# Designing an antibody against toxin HicA from Sphingomonadales

Target sequence: MTKIGKLYASVLTNPGGTLNFRDFERLVLAAGFVLMRIRGSHRAYRHAAADRLLVIQPRGKEAKPYQVREFLDMIEEYQLTVED

Starting antibody Fv (VH and VL, each numbered sequentially): VH: EVQLQESGPSLVKPSQTLSLTCSVTGDSVTRKSWSWIRKFPGNKLEYMGYIFLRGGTFYHPSLKSRISITRDTSKNQYYLQLNSVTTEDTATYYCASRSLSVWGAGTTVTVSS VL: DIVLTQSPATLSVTPGDSVSLSCRASQSIGYQLHWYQQKSHESPRLLIKYASTRESGIPSRFSGSGSGTDFTLSINSVETEDFGMYFCQQSFDDVGTFGGGTKLEIK

All structures and binding effects described here are computed predictions, not measurements.

## The heavy-chain loops

Step 1. Can VH Arg98→Gly be regarded as beneficial for predicted binding?

Result: No, it is strongly detrimental. In CDR-H3, Arg98 forms a salt bridge with the target's Asp73, despite lying near the like-charged target Arg69. Glycine yields no reliable pose, which suggests that this salt bridge helps anchor the complex.

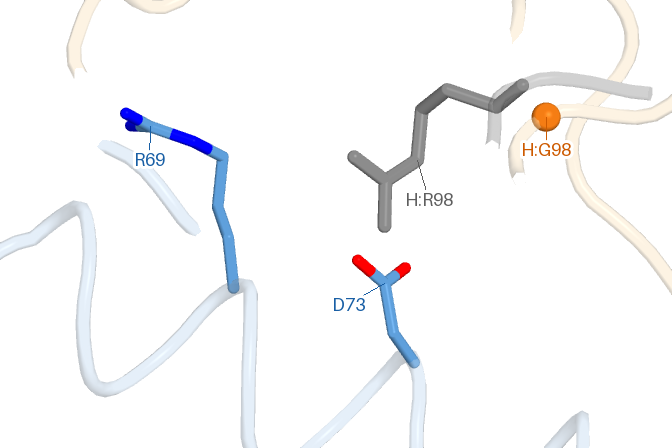
VH Arg98→Gly, overlaid on the earlier pose near target Arg69 and Asp73, with the old side chain gray, the new residue orange and target residues blue. The close-ups each come from a single predicted structure, whose polar contacts are dashed; the discussion ignores those that don't recur across predictions.

Step 2. How does predicted binding shift, if at all, with VH Leu53→Val?

Result: It shifts upward, and the mutation is carried forward. In CDR-H2, leucine only grazes target Glu76, while valine grazes both Glu76 and Leu12. Farther away, VL Lys49 gains a salt bridge to target Asp51, VL Tyr50 switches its hydrogen bond from Asp73 to Arg52, and VL Ser91 and Asp93 lose backbone bonds to Arg69. The smaller side chain may let the interface settle differently.

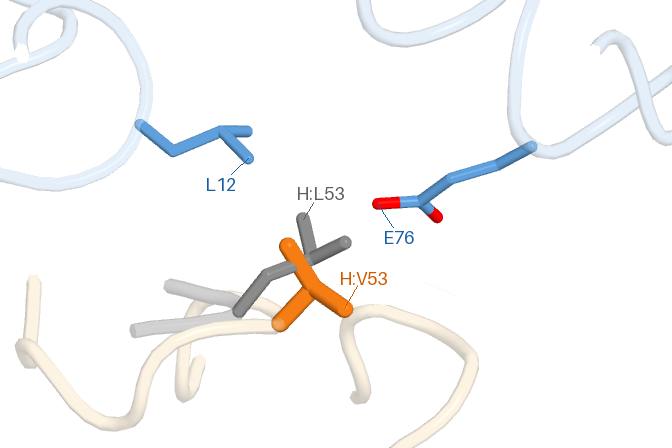
VH Leu53→Val with target Leu12 and Glu76.

Step 3. Is modelled binding enhanced by VH Lys32→Ser?

Result: No, it is greatly diminished. Lysine reaches from CDR-H1 to hydrogen-bond with the backbone of target Glu76. Serine, probably too short for that bond, makes only faint contact and also removes a positive charge beside an acidic stretch.

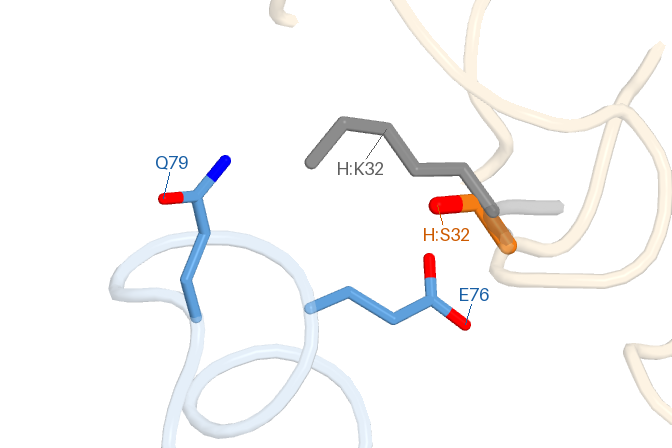
VH Lys32→Ser with target Glu76 and Gln79.

Step 4. How is the computed favourability of binding affected by VH Phe52→Tyr?

Result: It goes down. This CDR-H2 phenylalanine rests against target Leu12, Pro15 and Leu72, and tyrosine keeps only the first two in this model. Its added hydroxyl may be poorly suited to such a nonpolar patch.

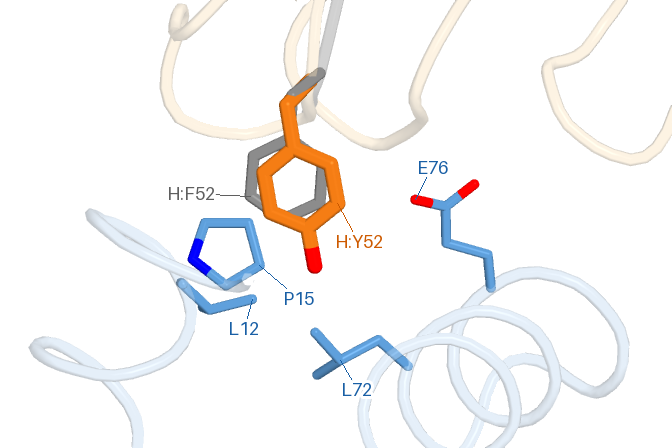
VH Phe52→Tyr with target Leu12, Pro15, Leu72 and Glu76.

Step 5. Does VH Arg54→Ala tend to improve or spoil predicted binding?

Result: It tends to improve it, and joins Val53 in the best design so far. Both residues pack from CDR-H2 against target Leu12. The contacts do not explain the gain, though alanine may supply the same packing without confining a long, charged side chain.

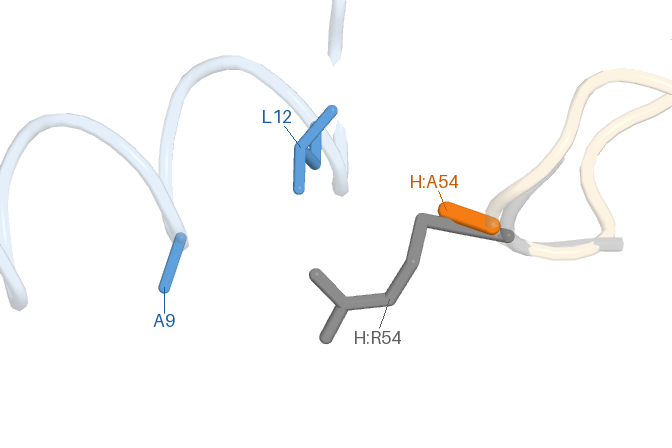
VH Arg54→Ala with target Ala9 and Leu12.

## Around target Arg69 and Glu77

Step 6. Would VL Phe92→Tyr be worth keeping for binding?

Result: Not especially; predicted binding barely changes, so phenylalanine stays. Either ring packs from CDR-L3 onto target Tyr66, and the backbone hydrogen bond to target Arg69 persists. The hydroxyl seems tolerated but finds no new partner.

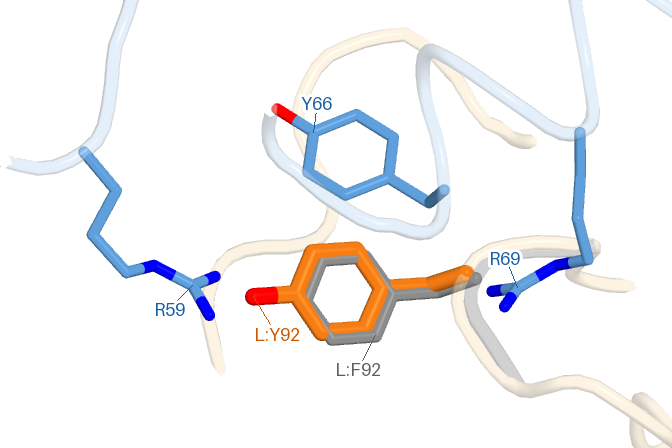
VL Phe92→Tyr with target Arg59, Tyr66 and Arg69.

Step 7. Can VH Tyr50→Glu + VH Val53→Asn be considered beneficial?

Result: No, the pair is predicted to be highly detrimental. In CDR-H2, Tyr50 brushes target Arg69, whereas glutamate makes no lasting contact despite its complementary charge. Asn53 presses a polar group against target Leu12. VL Tyr31 gains contact with target Glu70, but VH Phe58 leaves Pro15 and VL Lys49 loses its bridge to Asp51. Neither mutation can be blamed alone.

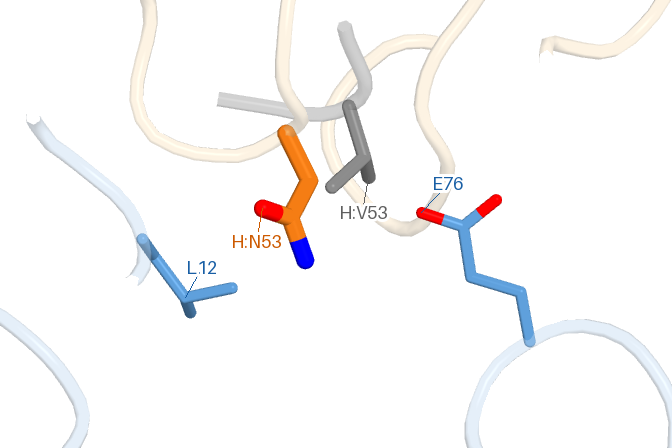
VH Val53→Asn with target Leu12 and Glu76.

Step 8. Does computed binding shift with VL Glu55→Ala?

Result: It hardly shifts, and glutamate stays. Glu55 in CDR-L2 lies near the like-charged target Glu77, while alanine has no steady contact. Removing that apparent repulsion brings no clear benefit, so it probably costs little.

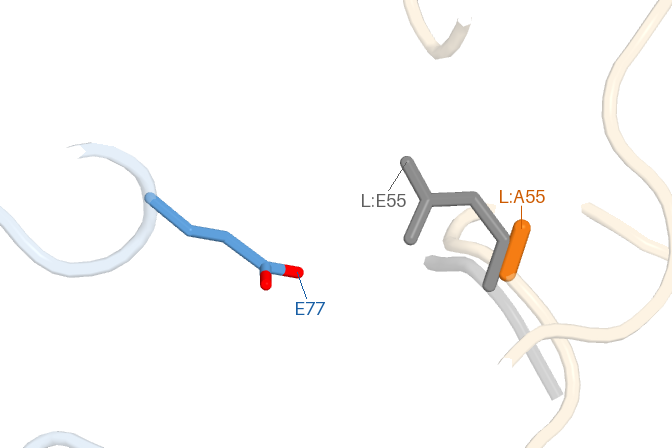
VL Glu55→Ala with target Glu77.

## The Pro15 patch and CDR-L3

Step 9. Is predicted binding enhanced by VH Phe58→Ile?

Result: No, it is diminished. Phe58 in CDR-H2 lies against Pro15 in a target loop, a contact that isoleucine loses. A flat aromatic face suits a proline ring, and a regained backbone bond from VL Asp93 to target Arg69 apparently does not compensate.

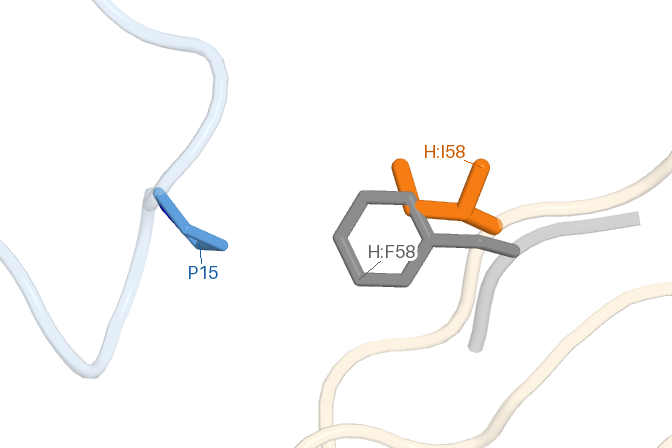
VH Phe58→Ile with target Pro15.

Step 10. How does VL Phe92→Leu affect the modelled favourability of binding?

Result: It goes down. Leucine retains both the packing on target Tyr66 and the backbone bond to Arg69, so lost contacts are not the explanation. Since tyrosine is tolerated here, an aromatic ring probably fits Tyr66 better than an aliphatic chain does.

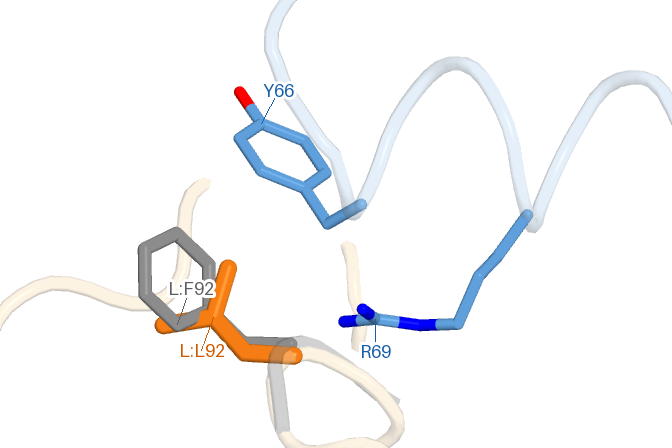
VL Phe92→Leu with target Tyr66 and Arg69.

Step 11. With VH Ala54 now in place, does VH Phe52→Tyr tend to improve or spoil binding?

Result: It again tends to spoil predicted binding. This time tyrosine keeps all three target partners, Leu12, Pro15 and Leu72. Losing Leu72 therefore cannot account for both results, and a hydroxyl in nonpolar surroundings is the likelier cause.

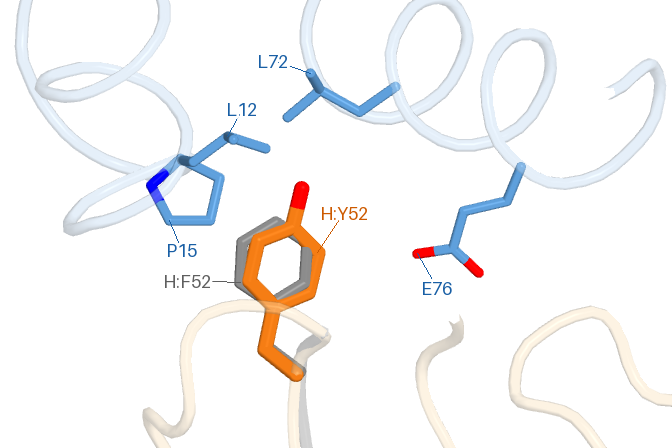
VH Phe52→Tyr with target Leu12, Pro15, Leu72 and Glu76.

Step 12. If VL Asp94→Phe were adopted, would it be worth keeping?

Result: No, predicted binding declines. Aspartate in CDR-L3 forms a salt bridge with target Arg69, while phenylalanine packs against Pro15, Gly16 and Arg69. The broader contact seems a poor exchange for giving the arginine a polar partner.

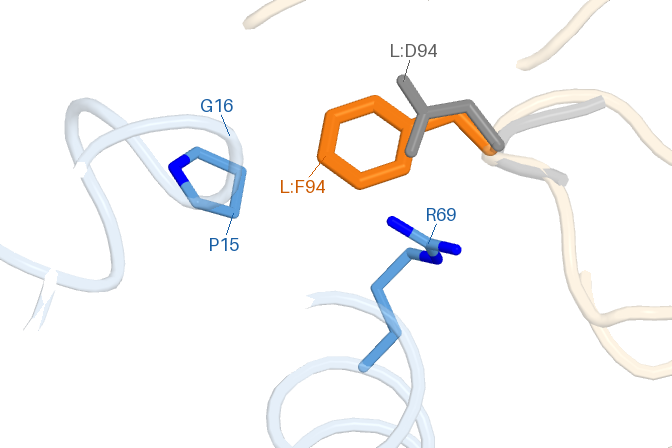
VL Asp94→Phe with target Pro15, Gly16 and Arg69.

Step 13. Can VH Phe58→Leu + VL Asp93→Ile be regarded as beneficial?

Result: No, together they are very detrimental to computed binding. Leucine loses target Pro15, as isoleucine did, while VL position 93 only skims target Arg69 before and after. Salt bridges from VL Asp94 to Arg69 and VL Lys49 to Asp51 disappear, and VH Arg98 comes near the like-charged Arg69. Each mutation's share of the loss is unknown.

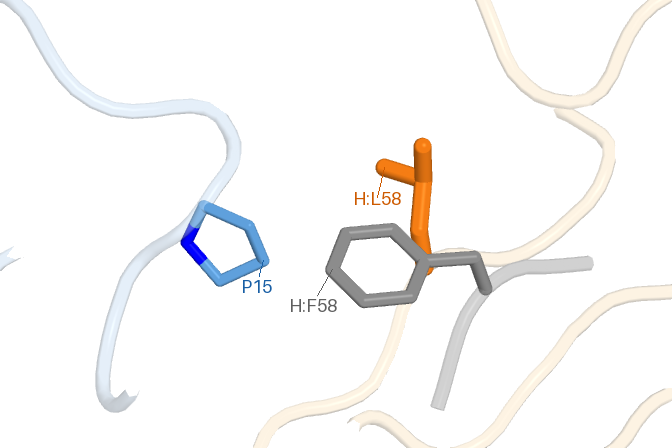
VH Phe58→Leu with target Pro15.

Step 14. Which way, if any, does predicted binding shift with VH Phe58→Trp?

Result: It shifts downward. Tryptophan also fails to hold phenylalanine's contact with target Pro15. Being aromatic is apparently not enough, and the size and shape of the ring seem to matter too.

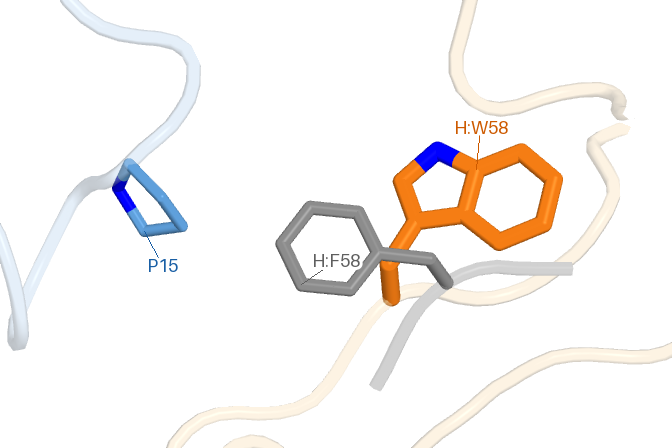
VH Phe58→Trp with target Pro15.

## Along the target helix from Tyr66 to Glu77

Step 15. Is modelled binding enhanced by VH Ser33→Arg + VL Tyr50→Trp?

Result: No, it is sharply diminished. In CDR-H1, arginine replaces serine's side-chain hydrogen bond to target Glu76 with salt bridges to Asp73 and Glu76, and packs on Leu72. In CDR-L2, tryptophan adds target Met74 and Glu77 to the existing packing on Arg52 and Glu70.

However, VH Lys32 loses its bond to the Glu76 backbone, VH Phe52 leaves Leu72, and VH Phe58 leaves Pro15. The two larger side chains may jointly push established contacts apart.

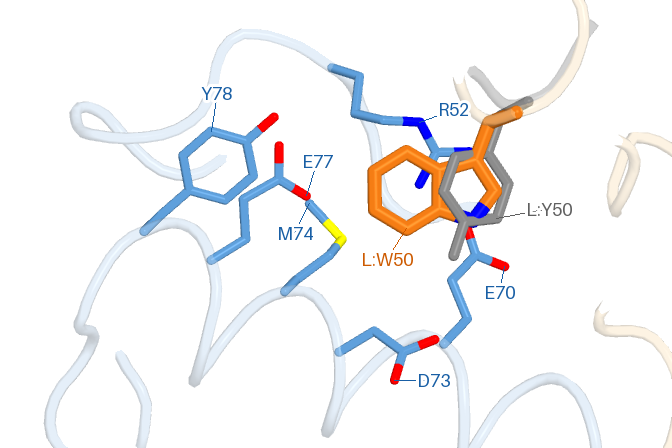
VL Tyr50→Trp with target Arg52, Glu70, Asp73, Met74, Glu77 and Tyr78.

Step 16. How is the predicted favourability of binding affected by VL Gly30→Asp?

Result: It goes up, and the mutation enters the best design so far. Glycine in CDR-L1 has no steady contact, whereas aspartate packs against target Tyr66 and hydrogen-bonds to it. Neighbouring VL Tyr31 also gains hydrogen bonds to target Glu70 and the Val55 backbone. A short polar side chain appears to engage unused surface without displacing other contacts.

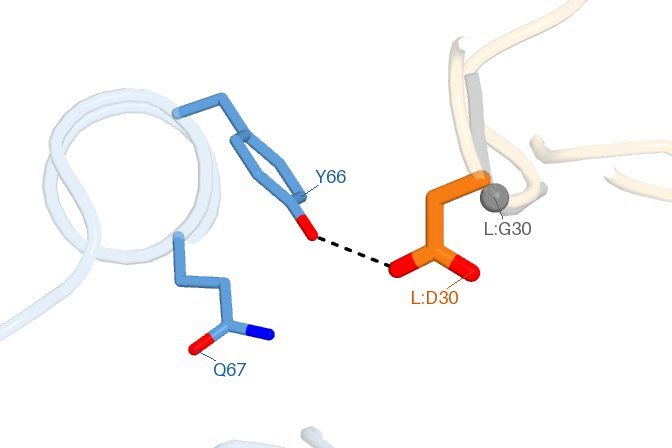
VL Gly30→Asp with target Tyr66 and Gln67.

Step 17. Does VH Arg98→Lys + VL Asp94→Thr tend to improve or spoil computed binding?

Result: It tends to improve it, and both mutations are kept. Lysine preserves the salt bridge to target Asp73 without arginine's close approach to target Arg69. Asp94, which by now only packs against Arg69, gives way to a threonine that hydrogen-bonds to it. Either change could outweigh the lost hydrogen bonds from VL Tyr31 to Glu70 and VL Tyr50 to Arg52, but neither is tested alone.

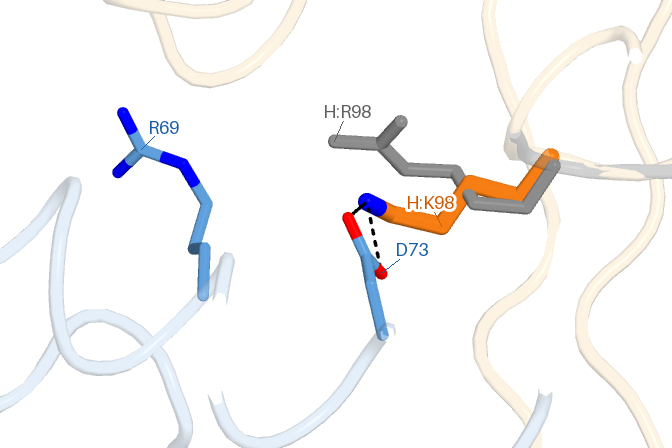
VH Arg98→Lys with target Arg69 and Asp73.

Step 18. Would VH Ser33→Arg on its own be worth keeping?

Result: No, predicted binding declines. Arginine again trades serine's side-chain hydrogen bond for salt bridges to target Asp73 and Glu76. Meanwhile VH Lys98 loses Asp73, VH Lys32 loses its bond to the Glu76 backbone, and VL Lys49 loses Asp51. Arginine seems to compete for acidic residues that already have partners.

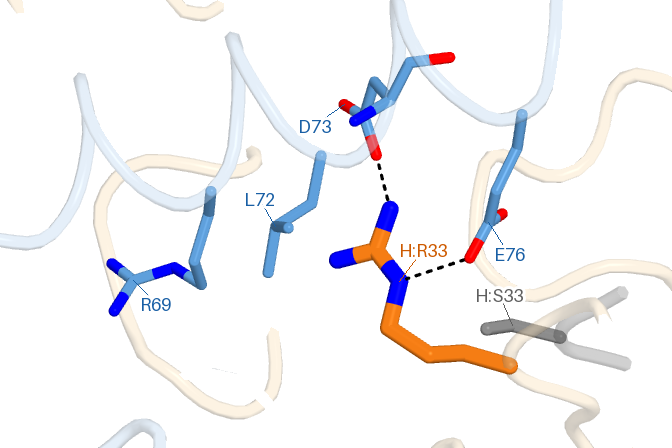
VH Ser33→Arg with target Arg69, Leu72, Asp73 and Glu76.

## What the target wants from a binder

The best design overall comes from step 17 and carries VH Leu53→Val + Arg54→Ala + Arg98→Lys and VL Gly30→Asp + Asp94→Thr. It is predicted to bind far better than the starting antibody, with a confidently modelled interface.

Final sequence: VH: EVQLQESGPSLVKPSQTLSLTCSVTGDSVTRKSWSWIRKFPGNKLEYMGYIFVAGGTFYHPSLKSRISITRDTSKNQYYLQLNSVTTEDTATYYCASKSLSVWGAGTTVTVSS VL: DIVLTQSPATLSVTPGDSVSLSCRASQSIDYQLHWYQQKSHESPRLLIKYASTRESGIPSRFSGSGSGTDFTLSINSVETEDFGMYFCQQSFDTVGTFGGGTKLEIK

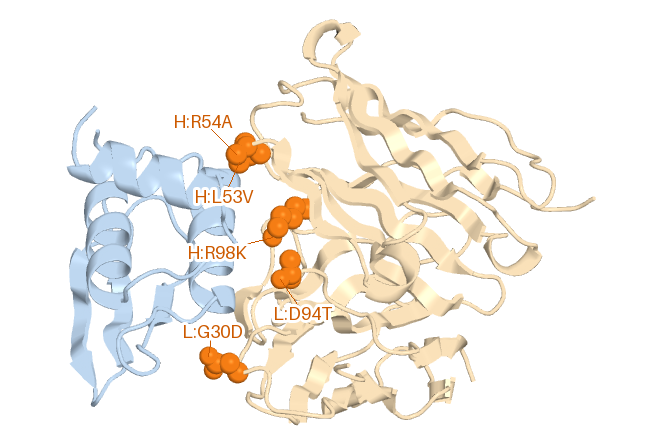
The whole final complex, with the target pale blue, the binder pale orange and side chains that differ from the start as orange spheres.

At the target's acidic Asp73 and Glu76, the predictions favor a positive side chain at VH 98, lysine at VH 32 and a small hydrogen-bonding serine at VH 33. On the nonpolar patch of Leu12, Pro15 and Leu72, they favor phenylalanine at VH 52 and 58, with compact nonpolar residues at VH 53 and 54.

Target Tyr66 is best served in the models by an aromatic ring at VL 92 and aspartate at VL 30. Target Arg69 appears to want a polar partner at VL 94. VL Gln32 and Tyr50 at target Glu70, and the framework residue VL Lys49 at Asp51 and Glu77, complete the interface, though their individual importance is untested.

The predictions argue against stripping the positive charge from VH 32 or 98, adding a hydroxyl at VH 52, reshaping VH 58, or placing bulky residues at VH 33 or VL 94. Extra contacts are no guarantee of better predicted binding when they cost established ones.